# An antibody Fv against UPF0434 protein KS4_02200

The surface covered by the binder lay mainly near the N-terminus of the target, UPF0434 protein KS4_02200 from Planctomycetota. It comprised a short helix bearing both charged and hydrophobic side chains, together with neighbouring loops. All structures and binding effects described here were computed from modelled interfaces, and none was measured.

Target sequence: MKKTLDPKFLDILVCPITRSKLTMENNHLISQAGGLKYPIRDGIPILLAEQAVMPAEYKSLDDFKAKNNSIIPKII

Starting Fv: VH: EVKLLESGGGLVQPGGSQKLSCAASGFTLSKYWMSWVRQAPGKGLEWIGEISKDGSIINYTPSLKDKFIISRDNAKNTLYLQMSKVRSEDTALYYCARSYIGDLDYWGQGTTLTVSS VL: DIVMTQAAFSNPVTLGTSASISCRSSKSVSLIPNIILLYWYLQKPGQSPQLLIYQLSNRASGVPDRFSSSGSGTDFTLRISRVEAEDVGVYYCAQLLGTPRTFGGGTKLEIK

Predicted starting complex, target first:
Amino acid sequence: MKKTLDPKFLDILVCPITRSKLTMENNHLISQAGGLKYPIRDGIPILLAEQAVMPAEYKSLDDFKAKNNSIIPKII
Amino acid sequence: EVKLLESGGGLVQPGGSQKLSCAASGFTLSKYWMSWVRQAPGKGLEWIGEISKDGSIINYTPSLKDKFIISRDNAKNTLYLQMSKVRSEDTALYYCARSYIGDLDYWGQGTTLTVSS
Amino acid sequence: DIVMTQAAFSNPVTLGTSASISCRSSKSVSLIPNIILLYWYLQKPGQSPQLLIYQLSNRASGVPDRFSSSGSGTDFTLRISRVEAEDVGVYYCAQLLGTPRTFGGGTKLEIK
Repeated sequence: MKKTLDPKFLDILVCPITRSKLTMENNHLISQAGGLKYPIRDGIPILLAEQAVMPAEYKSLDDFKAKNNSIIPKII
Repeated sequence: EVKLLESGGGLVQPGGSQKLSCAASGFTLSKYWMSWVRQAPGKGLEWIGEISKDGSIINYTPSLKDKFIISRDNAKNTLYLQMSKVRSEDTALYYCARSYIGDLDYWGQGTTLTVSS
Repeated sequence: DIVMTQAAFSNPVTLGTSASISCRSSKSVSLIPNIILLYWYLQKPGQSPQLLIYQLSNRASGVPDRFSSSGSGTDFTLRISRVEAEDVGVYYCAQLLGTPRTFGGGTKLEIK
């Protein structure tokens, strides 16, 4: 038996790095801005910055942030 | 102004069928998940089920899923509840409600279904 | 199914004093640690339910700040400070983590 995330929750959840909406693909959530991936384990979304998987063209989270500053919100 | 108006209630014989409607105004139905909730006389709220924005996902309370069918017609801004094989315990006030970010933020006034004994 | 449990009646309260309404869930209703899918609704006499609190502690639009909600684990409390006559009605807690979504049995607030 496999637990999945209820799709209704996609309206609630946001990417912890970009604050963009998330889409669900297989057993991951993908940020609409930046394409960051987060695992879903036992139906629980692991929305932590340190758990983000970068698209392959980025070497690290810092590399991603440096190249994508415009989609990372600032705290005012 | 956001409004939801249920209709189609009334008196029904046991074993019969009924279709309830929920007319939405003041917002675009297709942008929201929608729910049906009922309340038997003198009793609490019972969640019946919900339907996704485009109708592709429909969830029910398990004991009700073989009796009730939720549907929507987004072109008519209308939500439906088809009931079959009704029994006296289905006598209730039936509400539709809009879901915004997981909550039920607007409710209709309800329509009463009475199943004769 | 996640069962939501409430007492049917609150202790009657004097106008202007505080009231508390308890709700217990049979399982956690946390989606992630900072998003708890616990909701409060008020049904005033003869009216449809209205949303008071969403996601544990956020007041819905137009709800006075004398309403507050808190909780941890499976125990939740709605607190009403300075109770007014218009607060009379039945208060329902609800969870939206599990399918089916479920309501508590409702707690009737009474003024003495």

Numbering is sequential along each chain. Binder residues are marked HC (heavy chain) or LC (light chain), and unmarked residues belong to the target. The starting Fv served as the first lead.

## HC G102V and LC N34D

With HC G102V and LC N34D, predicted binding was essentially unchanged, and neither mutation was kept. In CDR-H3, glycine had only grazed K8 and I12, whereas valine rested against F9 and I12. LC position 34 made no lasting contact as either residue. HC W33 lost P7, which may have offset the added packing.

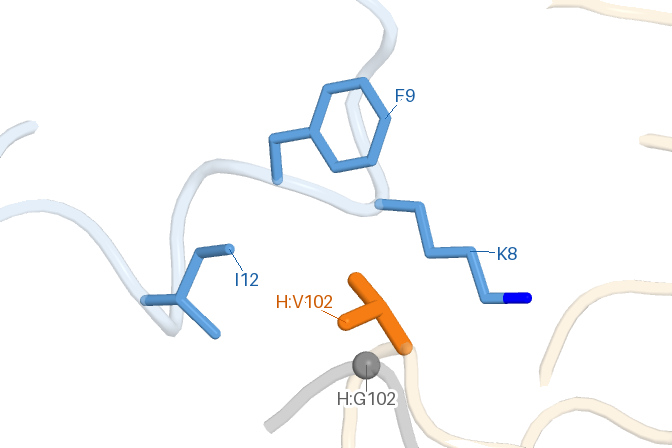
HC G102V beside target K8, F9 and I12, with the old residue gray, the new one orange and the target blue. These views use one predicted model apiece and draw its polar contacts as dashes; the discussion ignores those that don't recur across predictions.

## HC W33G and LC L31N

Binding by the HC W33G, LC L31N variant was predicted to trail far behind the current lead. The CDR-H1 tryptophan had covered P7 and K8, and the CDR-L1 leucine F9 and L13. The variant could not be placed reliably, plausibly because hydrophobic surface had been removed from both chains.

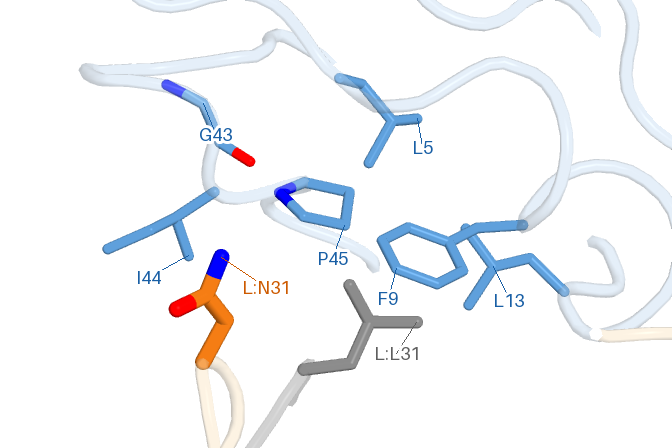
LC L31N, overlaid on the lead's pose, near target F9, L13 and P45.

## HC S35G and LC R101K

Carrying HC S35G and LC R101K, the Fv was probably a weaker binder than the current lead. The CDR-H1 serine had merely brushed K8, while the CDR-L3 arginine had formed a salt bridge with D6. Lysine keeps the charge but lacks arginine's reach and forked hydrogen bonding. With no dependable model of the complex, that explanation remained tentative.

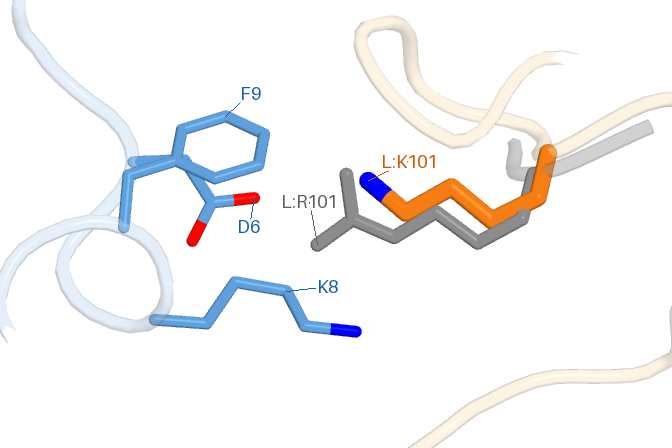
LC R101K with target D6, K8 and F9.

## LC L31G and LC L96Y

LC L31G with LC L96Y yielded a binder expected to grip less firmly. Glycine removed the side chain that had met F9 and L13, while tyrosine added bulk to a CDR-L3 position that had skimmed F9. Either could have disturbed the fit around F9, but the binding mode was uncertain.

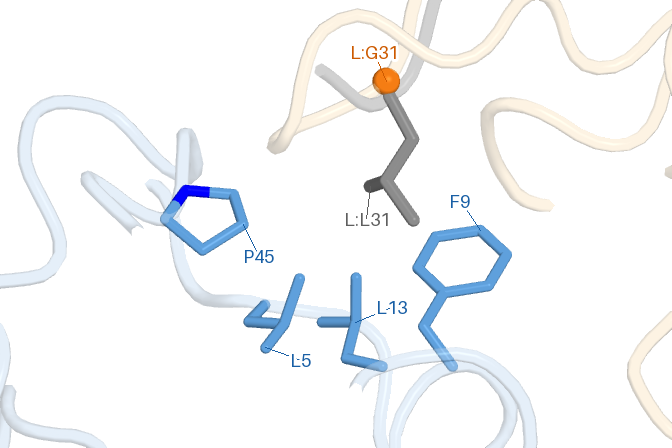
LC L31G, overlaid on the lead's pose, near target L5, F9, L13 and P45.

## HC E50Q and LC L31I

Introducing HC E50Q and LC L31I brought a large predicted loss of binding. The CDR-H2 glutamate had paired with K8, despite lying near the like-charged D6. Glutamine could not preserve that salt bridge, and isoleucine moved the branch point of the side chain facing F9 and L13. Both were plausible causes, although no convincing pose emerged.

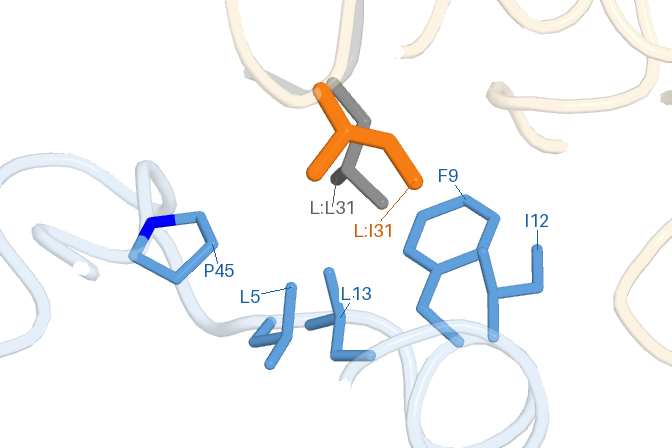
LC L31I, overlaid on the lead's pose, near target F9, I12 and L13.

## HC I101K and HC D103A

Predicted binding by the HC I101K, HC D103A variant surpassed that of the current lead, which it replaced. Isoleucine had lain against I12, whereas lysine only grazed D11 and I12. HC position 103 had no persistent target contact before or after. Elsewhere, LC L96 met K8, and HC E50 was no longer close to D6. A more positive CDR-H3 may have suited the nearby D11, though no new salt bridge appeared and neither mutation could be credited alone.

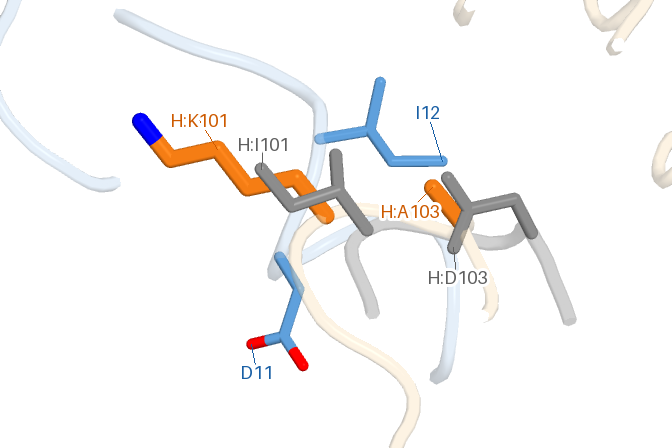
HC I101K and HC D103A with target D11 and I12.

## LC L31F and LC L37V

Bearing LC L31F and LC L37V, the Fv was predicted to be weaker than the current lead. Phenylalanine kept F9 and L13 and also reached L5 and P45. However, the shorter valine, also in CDR-L1, held F9 but lost I12, and LC L97 left F9. Wider coverage of the loops apparently did not compensate for looser packing against the helix.

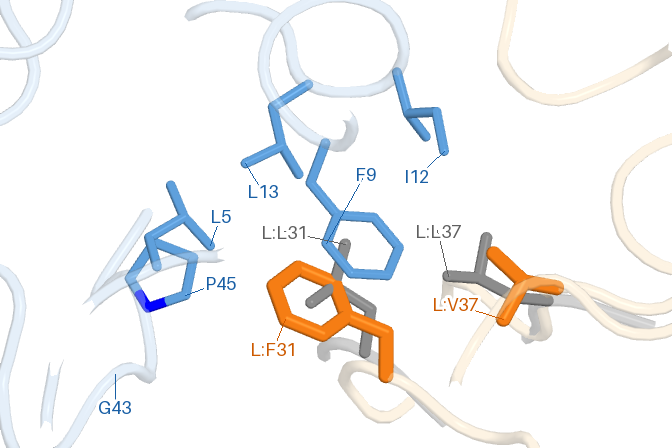
LC L31F and LC L37V with target L5, F9, I12, L13 and P45.

## HC S99P and HC K101L

HC S99P with HC K101L gave a far less firm predicted grip. Proline, lacking a hydroxyl, lost the serine's hydrogen bond to K8 and may have distorted CDR-H3. Leucine brushed D11 and I12 as lysine had, but without the positive charge. LC L37 also lost I12.

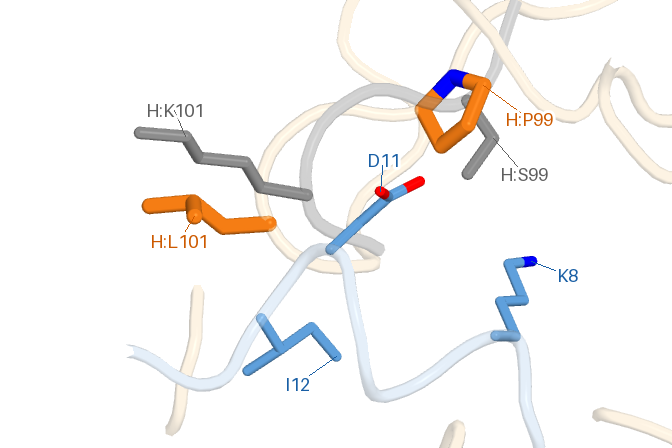
HC S99P and HC K101L with target K8, D11 and I12.

## LC L31F and LC I35E

Combining LC L31F with LC I35E produced a steep fall in predicted binding. The original CDR-L1 residues had covered F9, L13 and I12, and the variant had no trustworthy pose. Since phenylalanine had been accommodated earlier, suspicion fell on the glutamate, whose charge would be costly to bury against I12.

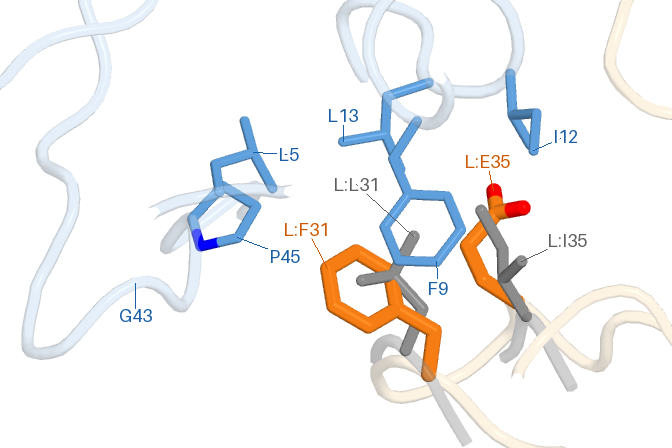
LC L31F and LC I35E with target F9, I12 and L13.

## HC S99D and LC L97V

Computed binding by the HC S99D, LC L97V variant fell short of the current lead. Aspartate turned the hydrogen bond with K8 into a salt bridge, but valine in CDR-L3 scarcely reached F9, which leucine had covered. Because K8 already paired with HC E50, another acid may have added too little to repay the lost packing.

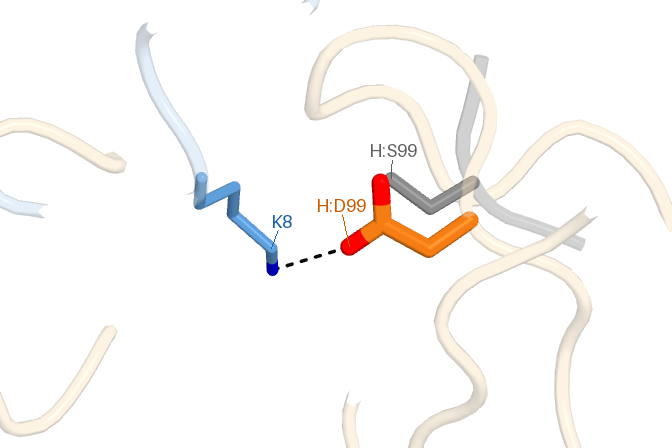
HC S99D with target K8.

## HC E50Y and LC L97S

With HC E50Y and LC L97S, the Fv was probably a much weaker binder. Tyrosine removed the charge that had paired with K8, and serine removed a hydrophobic partner of F9. Changing both contacts at once may explain why the complex could not be modelled with confidence.

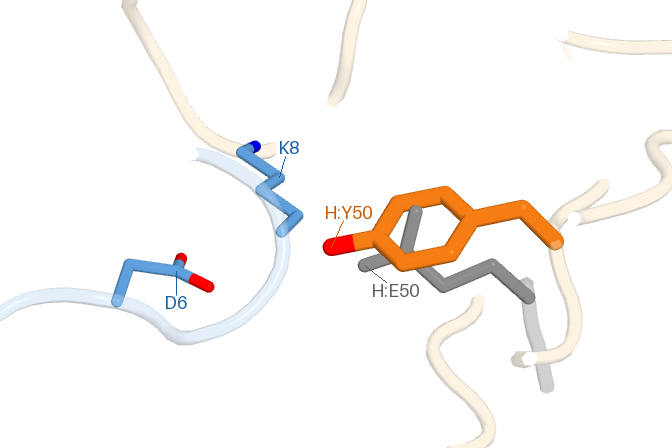
HC E50Y with target D6 and K8.

## HC G102V and LC I32L

HC G102V with LC I32L yielded a binder predicted to grip more firmly, and it became the current lead. Where glycine had grazed I12, valine nestled against K8, F9 and I12. Leucine in CDR-L1 retained isoleucine's contact with P45. HC K101 settled against I12, although LC L31 lost L13, LC I35 drew back from I12, and HC E50 again neared D6. Filling space beside the helix plausibly helped, but HC G102V had brought no predicted gain alongside LC N34D, so its companion mutation or the revised CDR-H3 probably mattered too.

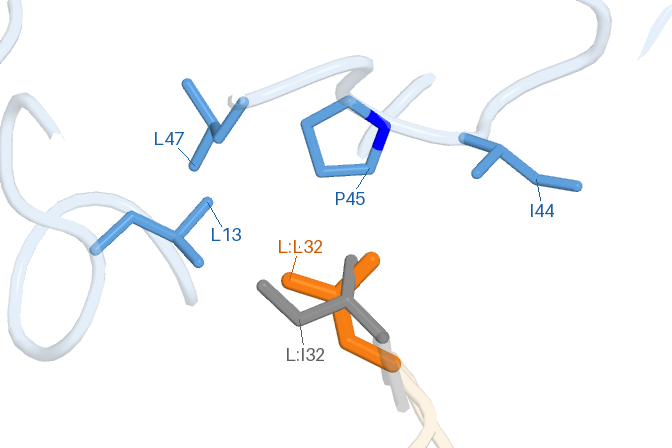
LC I32L with target L13, I44, P45 and L47.

## HC E50D and LC L32S

Adopting HC E50D and LC L32S reduced predicted binding. The shorter acid kept the salt bridge with K8 and avoided D6, but serine lost P45. Although LC L31 picked up that proline, the loss of a hydrophobic side chain from LC position 32 seemed the likelier cause.

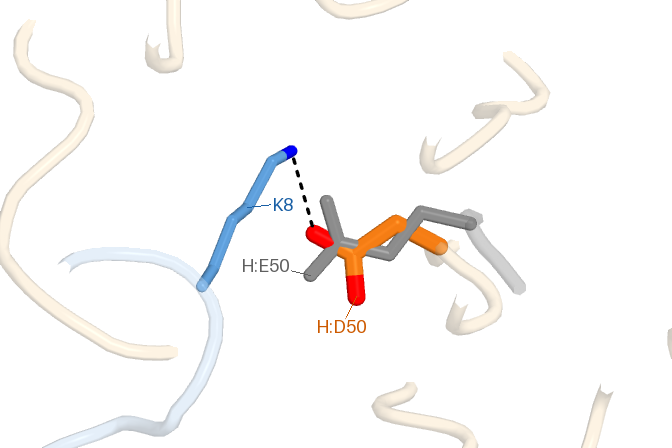
HC E50D with target K8.

## LC S30V and LC R101Y

Binding by the LC S30V, LC R101Y variant was expected to trail that of the current lead. LC position 30 stayed clear of the target. Tyrosine lay against K8 and hydrogen-bonded to it, removing arginine's unfavorable charge there but sacrificing the D6 salt bridge. HC S99 also lost K8, and LC L97 lost F9, so the exchange appeared to cost more than it returned.

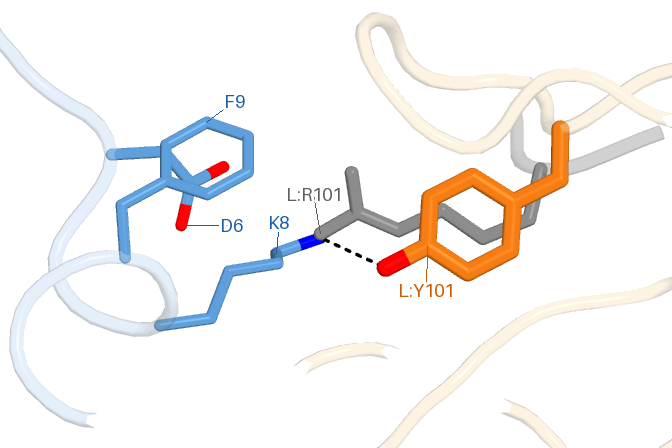
LC R101Y with target D6, K8 and F9.

## HC V102E and LC L32N

Carrying HC V102E and LC L32N, the Fv was probably far weaker than the current lead. Valine had fitted against K8, F9 and I12, and leucine against P45. No reliable pose was found, consistent with charged and polar groups suiting these largely hydrophobic sites poorly, despite the nearby K8.

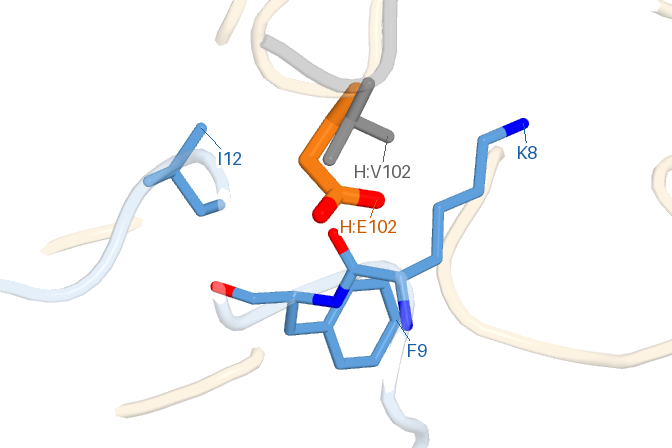
HC V102E, overlaid on the lead's pose, near target K8, F9 and I12.

## HC W33Y and LC L31W

HC W33Y with LC L31W gave a looser predicted grip. Tyrosine stayed against K8 and hydrogen-bonded to its backbone, but gave up P7. The new tryptophan extended beyond F9 to L5, L13 and P45, while HC K101 moved from I12 to D11. As with phenylalanine, a larger ring at LC position 31 broadened contact without a net predicted benefit, perhaps because contacts with the helix were lost.

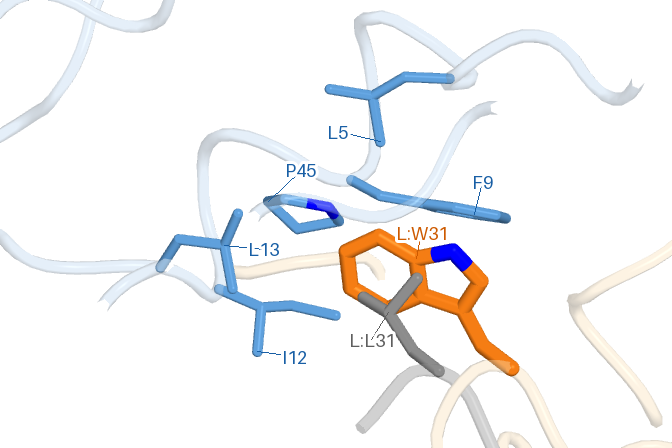
LC L31W with target L5, F9, I12, L13 and P45.

## HC K101W and LC I35L

Taking on HC K101W and LC I35L caused a large predicted loss of binding. Tryptophan met I12 as lysine had, and leucine pressed against I12 where isoleucine had only skimmed I12 and L13. The binder also shifted on the target. Crowding or the lost positive charge may have been responsible, but the contacts alone did not explain the decline.

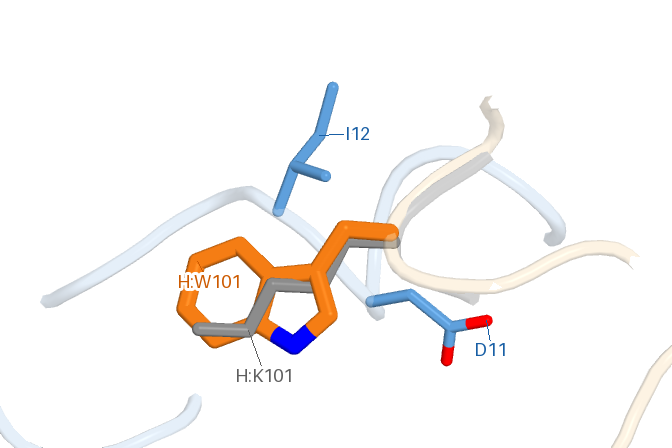
HC K101W with target D11 and I12.

## The final design and its interface

The best design carried HC I101K, HC G102V, HC D103A and LC I32L. It was predicted to bind far better than the starting Fv, with a confidently modelled interface.

Final Fv: VH: EVKLLESGGGLVQPGGSQKLSCAASGFTLSKYWMSWVRQAPGKGLEWIGEISKDGSIINYTPSLKDKFIISRDNAKNTLYLQMSKVRSEDTALYYCARSYKVALDYWGQGTTLTVSS VL: DIVMTQAAFSNPVTLGTSASISCRSSKSVSLLPNIILLYWYLQKPGQSPQLLIYQLSNRASGVPDRFSSSGSGTDFTLRISRVEAEDVGVYYCAQLLGTPRTFGGGTKLEIK

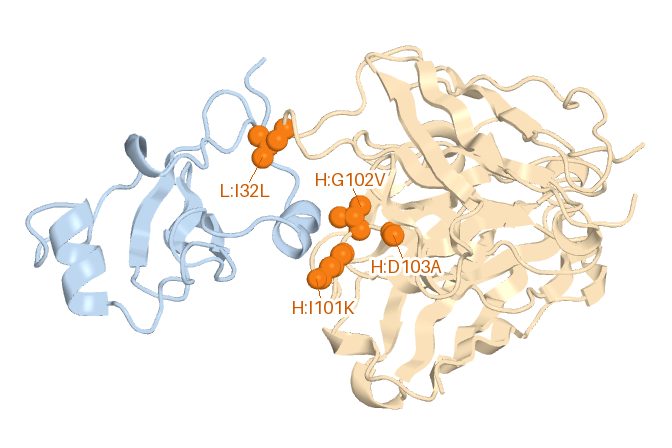
The final complex, with the target pale blue, the binder pale orange and the mutated side chains as orange spheres.

Because mutations were always paired, preferences at single positions remained inferences. The predictions favored hydrophobic cover for F9, I12 and P45, supplied by leucines at LC positions 31, 37 and 97 around F9, HC V102 against F9 and I12, and LC L32 against P45. Over P7, they favored retaining the broad ring of HC W33, with HC I57 alongside.

Around this core, the models favored complementary polar partners: LC R101 for D6, HC K53 for D11, and an acid at HC position 50 plus the HC S99 hydroxyl for K8. They also favored a more positive CDR-H3, with HC K101 and HC A103. They argued against shortening the side chains around F9, placing polar groups against I12 or P45, and giving up the D6 or K8 salt bridges. Larger aromatics at LC position 31 or HC position 101 brought no predicted advantage in any combination tried.